Nanobody side chains at the cysteine loop of an HMA domain

The most distinctive residue of this site is a cysteine in a loop just ahead of a helix, the first of the Cys-x-x-Cys pair typical of heavy-metal-associated (HMA) domains. The target was an HMA domain-containing protein from an Alphaproteobacteria bacterium, possibly just one domain of it, and the binder was a 122-residue nanobody. All structures and outcomes here were computed, and none reflects a measured affinity.

Target sequence: MSVGTAASALDKTLVTAATQENKTLSFAIENMTCALCPITVRKAMEQVSGVEEVKVDFEAKTATVIFDPKRATPEAIAAASTNAGYPAQVIGKN

Starting nanobody: QVQLVESGGGVVQAGGSLRLSCAASGSGVRIYGMAWYRQAPGNVRRLVAAINAASGRTNYEDSVRGRFTISRDNAENTVSLQMNSLKPEDTAIYYCNVAYYDLSTEDYELSWGQGTQVTVSS

Co-folded model of the target and the binder:
Amino acid sequence: MSVGTAASALDKTLVTAATQENKTLSFAIENMTCALCPITVRKAMEQVSGVEEVKVDFEAKTATVIFDPKRATPEAIAAASTNAGYPAQVIGKN
Amino acid sequence: QVQLVESGGGVVQAGGSLRLSCAASGSGVRIYGMAWYRQAPGNVRRLVAAINAASGRTNYEDSVRGRFTISRDNAENTVSLQMNSLKPEDTAIYYCNVAYYDLSTEDYELSWGQGTQVTVSS
């Protein structure tokens, strides 16, 4: 559970609802050879509970995912793409 | 909103041929591309072949290149997969997939067929 502990963020602003602390990770995506492939990857990753946003870069062969770490794991997100036919590996980051 | 009807699966001996067909229907959509995936027992689903609706460009998994041909009919609402020189390892459930732009939601969506079994006996 993350209530945004705004170490630097201000409670006086518009943080009036529950704030989740999302993480952003990028994944290297294999087999992404077709024009339809990025759509399949995005929709598969979006189905993972806790995923907020998926941006797929076809030319870089990556997916960048914003997710709630209390509800989703990098492993589950990678597995969703892998099970849709696009093996995925975390390429790391913050 | 795109509905898919698959046909053409069955049992065939190695070296034989089958033709799969998938008819897409729906309104308020613009078809972006069509594809065939397959899933063998104990394995994840994998792309077999894809065709872009606008350009007609095709893509194939390496293991089927030269043996399988994906095509669309003149009406562009039916995609077919001609499968020649079939091998036992081609045994799988084959799924039609359509990627389309939904005009009402203004986003890309997917439809999947229910799958058709292809069994290649040795």
């Amino acid at each position: 559970m993350s209530v945004g502990t705004a170490a630097s963020a201000l409670d006086k602003t518009l943080v009036t609802a529950a704030t989740q602390e999302n993480k952003t990770l990028s994944f290297a995506i294999e087999n992404m050879t077709c024009a339809l492939c990025p759509i399949t990857v995005r929709k598969a990753m979006e189905q993972v509970s806790g995923v907020e946003e998926v941006k797929v870069d076809f030319e870089a062969k990556t997916a960048t995912v914003i997710f709630d770490p209390k509800r989703a794991t990098p492993e589950a997100i990678a597995a969703a793409s892998t099970n849709a036919g696009y093996p995925a590996q975390v390429i790391g980051k913050n | 909103q795109v509905q898919l009807v698959e046909s053409g699966g069955g049992v065939v001996q190695a070296g034989g041929s089958l033709r799969l067909s998938c008819a897409a229907s729906g309104s308020g959509v613009r078809i972006y591309g069509m594809a065939w995936y397959r899933q063998a027992p104990g394995n994840v689903r994998r792309l077999v072949a894809a065709i872009n609706a606008a350009s007609g460009r095709t893509n194939y998994e390496d293991s089927v290149r030269g043996r399988f041909t994906i095509s669309r009919d003149n009406a562009e609402n039916t995609v077919s997969l001609q499968m020649n020189s079939l091998k036992p390892e081609d045994t799988a459930i084959y799924y039609c997939n359509v990627a389309y732009y939904d005009l009402s939601t203004e986003d890309y969506e997917l439809s999947w067929g229910q799958g058709t079994q292809v069994t290649v006996s040795s």

Numbering runs sequentially along each chain, with no antibody scheme applied. The target offered a loop (Thr33, Cys34, Ala35), a helix with nonpolar Leu36 and Ile39 followed by Thr40, Arg42 and Lys43, and a second patch around Gly85 and Tyr86. The nanobody's CDR1 and CDR2 lay by the loop and the start of the helix, CDR3 ran along the helix, and the framework reached both Cys34 and the second patch. Each mutant was made from the running best and compared with it.

The first change was N52E in CDR2, where Asn52 only grazed the target's Ala35. The mutant was predicted to bind better and became the running best. Glu52 packed against Ala35, probably because its extra methylene let it reach the small methyl group. No salt bridge appeared, so there was little reason to credit the charge.

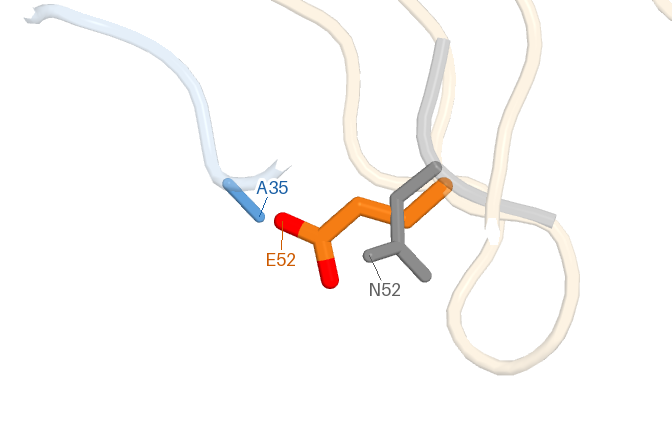
N52E beside the target's Ala35, with the old side chain in gray, the new one in orange and target residues in blue. The close-ups each come from a single predicted structure, whose polar contacts are dashed; a bond that most other predictions lack is treated as absent in the text.

In CDR3, Y108G removed a ring that lay against the target's Ile39. The modelled interface deteriorated sharply. Gly108 made a backbone hydrogen bond to the target's Arg42, but the Ile39 packing was gone, and the binder's Ala99 lost touch with the target's Leu36. Glycine likely left a nonpolar surface uncovered and loosened the loop too.

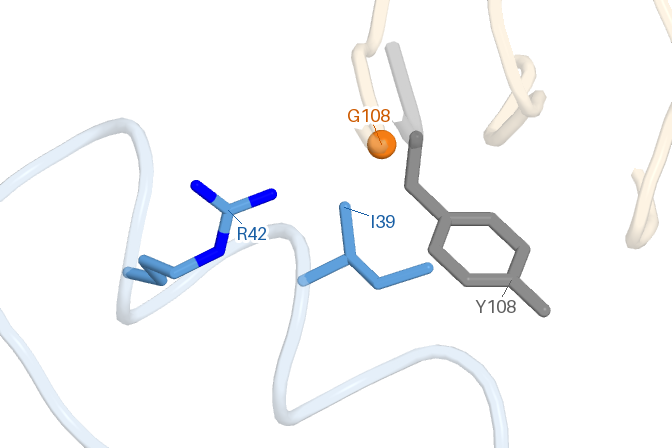
Y108G with the target's Ile39 and Arg42.

L110V shortened a CDR3 leucine that rested on the target's Ile39, Thr40 and Lys43. This mutant ranked better and was carried forward. Valine kept those partners, while the binder's Ala99 settled on Ile39 and its Trp112 on Thr40. In exchange, the framework lost the hydrogen bonds from Tyr37 to the target's Thr40 and from Arg45 to its Gly85, along with Val44's packing on its Asn83. The smaller side chain may have let CDR3 sit closer to the helix.

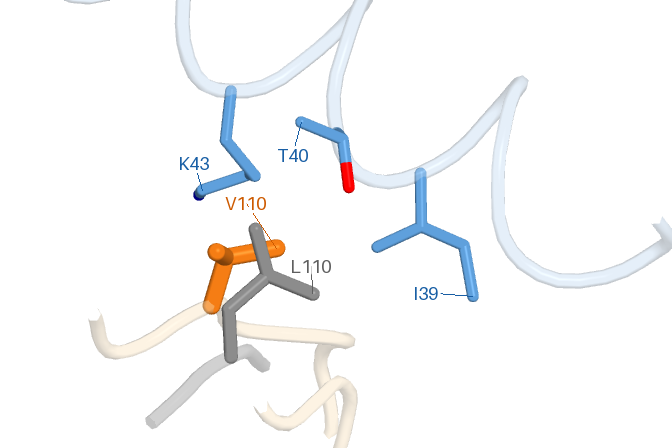
L110V with the target's Ile39, Thr40 and Lys43.

Y108E put an acid in place of the tyrosine that covered the target's Ile39. Predicted binding was essentially unchanged, and tyrosine stayed. Glu108 still packed on Ile39, formed a salt bridge with the target's Arg42 and made a backbone hydrogen bond to its Lys43, although the binder's Tyr32 slipped off the target's Leu36. The new polar contacts perhaps made up for the missing ring.

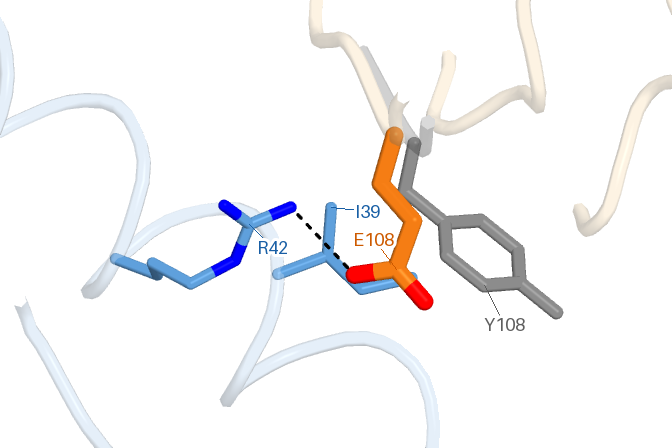
Y108E with the target's Ile39 and Arg42.

Back in CDR2, A50G deleted a methyl group that touched the target's Cys34. The mutant ranked worse. Gly50 had no lasting contact with the target, suggesting that even this small piece of nonpolar packing was useful.

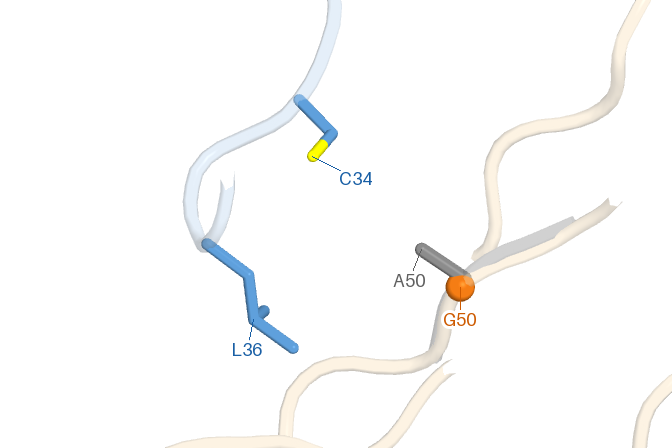
A50G with the target's Cys34 and Leu36.

Y108H exchanged the tyrosine on the target's Ile39 for a smaller, more polar ring. It was predicted to bind worse. His108 still reached Ile39, but it plausibly offered less nonpolar surface than tyrosine, and it lacked the salt bridge that glutamate had gained.

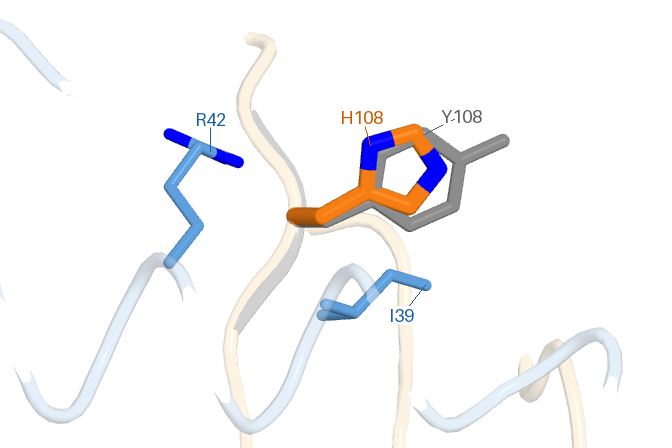
Y108H with the target's Ile39 and Arg42.

At the base of CDR3, N97G removed an asparagine that just brushed the target's Thr40. The modelled interface deteriorated badly. Gly97 made no stable contact, and the binder's Val110 came away from the target's Lys43. That seems little to lose for so large an effect, so the side chain may also have filled space or supported the loop.

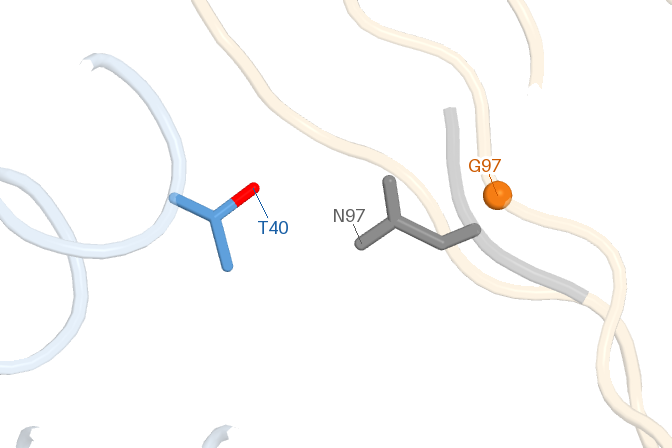
N97G with the target's Thr40.

D107Y replaced the CDR3 aspartate that formed a salt bridge with the target's Arg42. The result ranked worse. Tyr107 packed on Arg42 and hydrogen bonded to both it and the target's Glu46, but these neutral contacts apparently did not repay the lost charge pair.

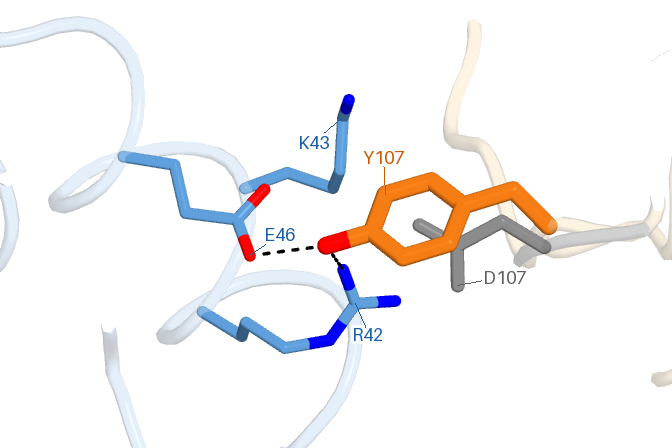
D107Y with the target's Arg42, Lys43 and Glu46.

Nearby, E109R reversed the charge of the binder's glutamate that paired with the target's Lys43. This mutant was predicted to bind far worse. The model could not place it reliably, so no new contacts could be read. Repulsion is a reasonable guess, since the arginine would face a helix already carrying Arg42 and Lys43.

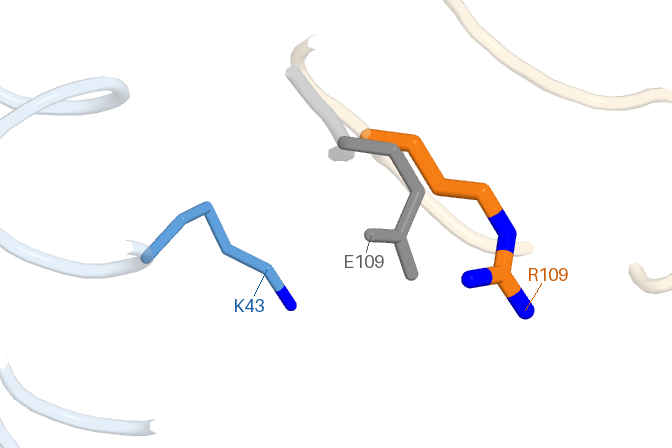
E109R laid onto the earlier design's pose, with the target's Lys43.

A50N put a polar amide where the binder's alanine met the target's Cys34. The modelled interface deteriorated. Asn50 touched both Cys34 and the target's Leu36 but found no hydrogen bond, and burying an unpaired amide between those side chains was probably costly.

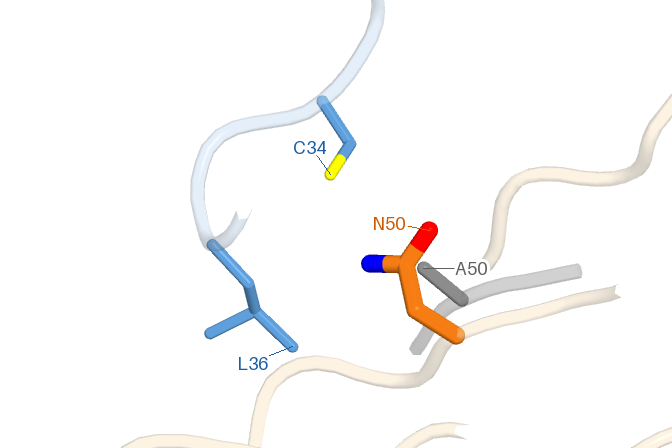
A50N with the target's Cys34 and Leu36.

In CDR1, G33L added a branched side chain to a glycine that had only marginal contact with the target's Leu36. The mutant ranked far worse. No trustworthy binding pose emerged, which may mean that there was no room for leucine in the existing arrangement.

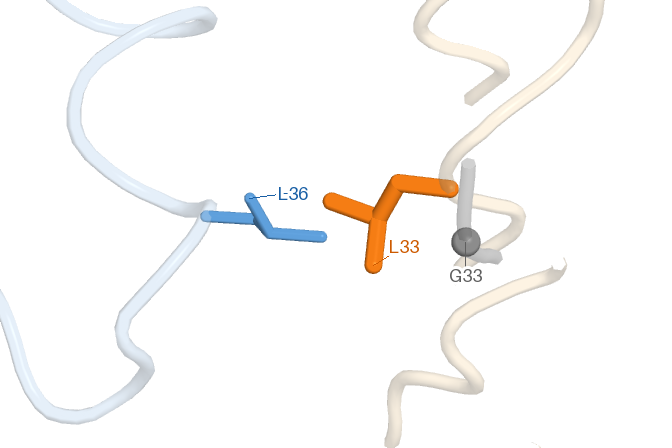
G33L with the target's Leu36.

Next door, Y32S trimmed the binder's tyrosine that lay on the target's Leu36 and Ile39. The ranking hardly moved, and the change was not kept. Ser32 held on to Leu36 and gave up Ile39. The ring seemed dispensable, perhaps because CDR3 also covered Ile39.

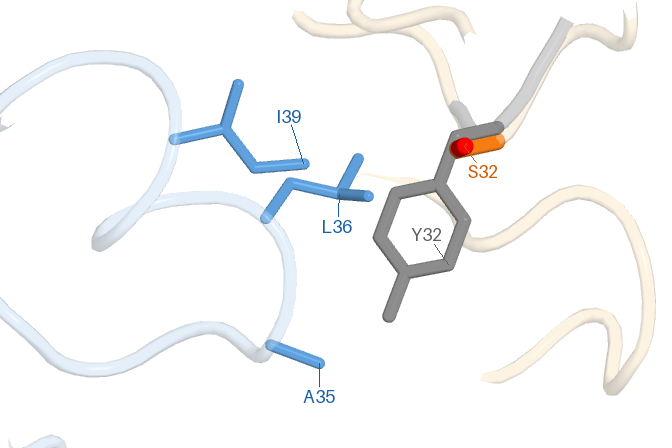
Y32S with the target's Ala35, Leu36 and Ile39.

A50Y swapped the binder's methyl on the target's Cys34 for a large aromatic group. It was predicted to bind worse. Tyr50 packed on Cys34 and hydrogen bonded to the backbone of the target's Thr33, while the binder's Asn59 lost its own packing on Cys34. The ring appeared to gain contacts at its neighbor's expense.

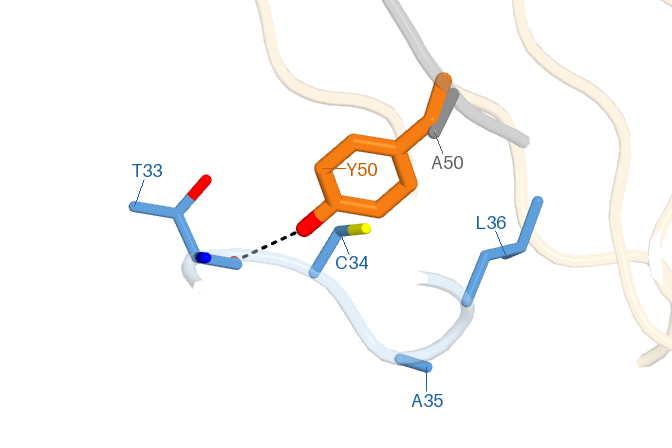
A50Y with the target's Thr33, Cys34, Ala35 and Leu36.

N97Y enlarged the CDR3 asparagine that scarcely reached the target's Thr40. The modelled interface improved, making this the running best. Tyr97 packed on the target's Leu36 and Thr40, and hydrogen bonded to Thr40 and the Leu36 backbone. The framework contacts lost with L110V also returned: Tyr37 to the target's Thr40, Val44 to its Asn83 and Arg45 to its Gly85. Together with the glycine result, this suggested a gap that a ring could fill while its hydroxyl found polar partners.

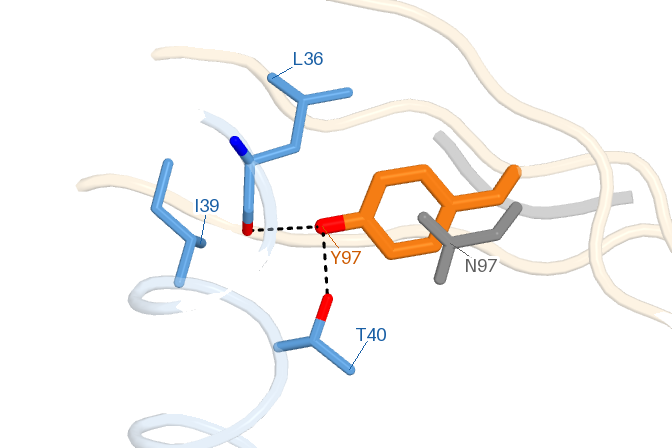
N97Y with the target's Leu36, Ile39 and Thr40.

N59H altered a CDR2 asparagine that hydrogen bonded to the backbone of the target's Thr33 and packed on its Cys34. This mutant ranked about level, so asparagine remained. His59 hydrogen bonded to Thr33 and packed on both residues, and the binder's Arg45 gained a backbone hydrogen bond with the target's Asn83. Histidine seemed to do much the same job, and the extra contacts brought no clear gain.

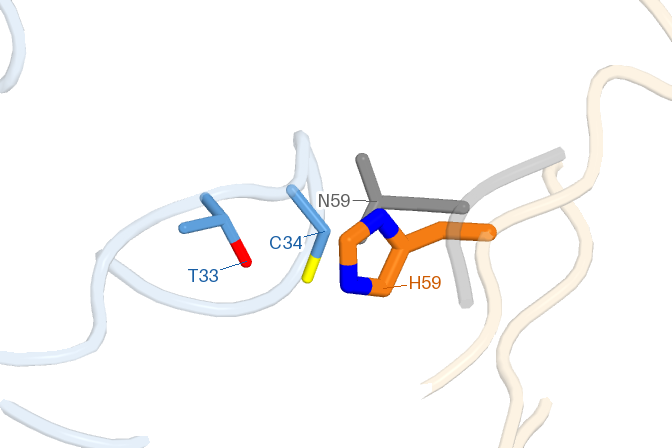
N59H with the target's Thr33 and Cys34.

G33M placed a long, flexible side chain on the CDR1 glycine at the edge of the target's Leu36. Predicted binding was much worse. Met33 packed on the target's Ala35 and Leu36, but the binder's Glu52 lost Ala35, and the hydrogen bonds from its Tyr37 and Asn59 to the target's Thr40 and Thr33 disappeared. As with leucine, bulk here probably pushed the partners out of register.

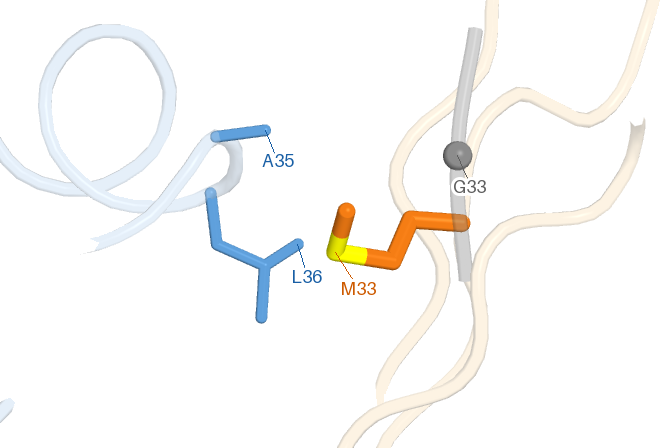
G33M with the target's Ala35 and Leu36.

A50L enlarged the CDR2 alanine, which in the running best now rested on the target's Leu36. The mutant ranked worse. Leu50 packed on the target's Cys34 and Leu36, and the binder's Ala99 also reached Leu36, but its Asn59 lost both the Thr33 hydrogen bond and the Cys34 packing. With glycine, asparagine and tyrosine also ranking below alanine, the space seemed sized for a methyl group.

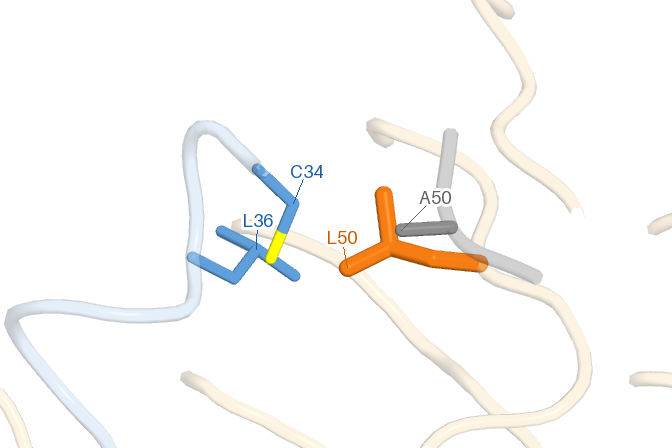
A50L with the target's Cys34 and Leu36.

A99Y introduced a ring where a CDR3 alanine touched the target's Ile39. The modelled interface deteriorated greatly. Tyr99 packed on the target's Leu36 and Ile39, displacing the binder's Tyr32 from both, and the framework's Val44 left the target's Asn83. Since Y32S had been tolerated, losing the Tyr32 contacts was unlikely to be the whole explanation, and crowding may have shifted the wider interface.

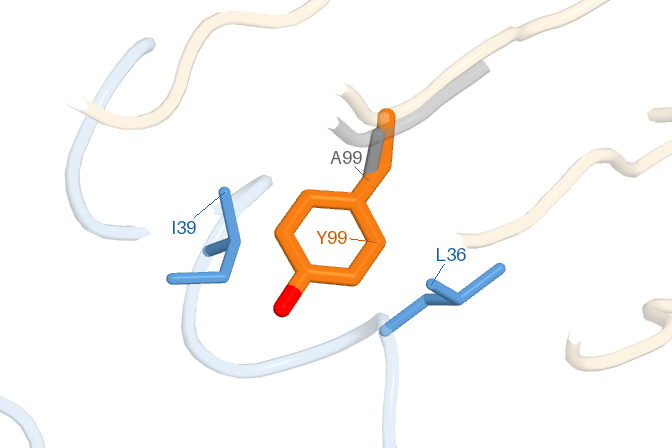
A99Y with the target's Leu36 and Ile39.

The best design overall was N52E + L110V + N97Y. It ranked far better than the starting nanobody, and its interface was predicted with confidence.

Final nanobody: QVQLVESGGGVVQAGGSLRLSCAASGSGVRIYGMAWYRQAPGNVRRLVAAIEAASGRTNYEDSVRGRFTISRDNAENTVSLQMNSLKPEDTAIYYCYVAYYDLSTEDYEVSWGQGTQVTVSS

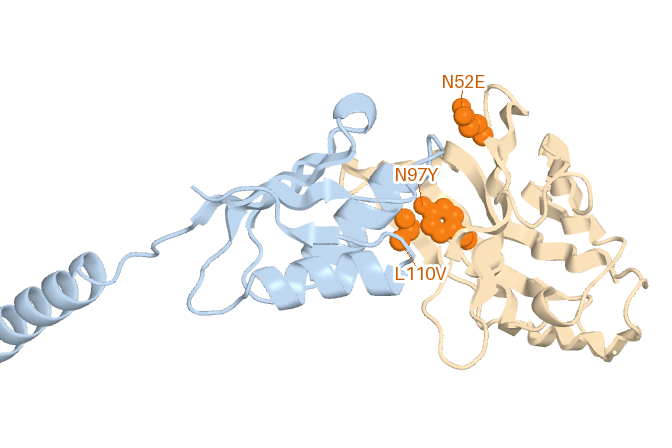
The whole final complex, with the target in pale blue, the binder in pale orange and the side chains that differ from the start as orange spheres.

The predictions favor a binder that fits closely around the target's Leu36, Ile39 and Thr40. On the nanobody, that means tyrosine at 97 for combined packing and hydrogen bonding, a compact valine at 110, and tyrosine at 108 to cover Ile39, with glutamate an equal alternative. They also favor acids at binder positions 107 and 109, opposite the target's Arg42 and Lys43. At the target's cysteine loop, they favor glutamate at binder position 52 to reach Ala35, and asparagine or histidine at 59 to engage Thr33 and Cys34. Framework residues Tyr37, Val44, Arg45, Leu47 and Trp112 completed the modelled interface, although none was varied.

Small residues mattered too. The predictions favor keeping the binder's Gly33, Ala50 and Ala99, where every larger replacement tried ranked worse even when it added contacts, whereas its Tyr32 could shrink to serine. The things to avoid are bulk at those tight positions, glycine at binder positions 50, 97 or 108, and a positive charge facing the target's Lys43.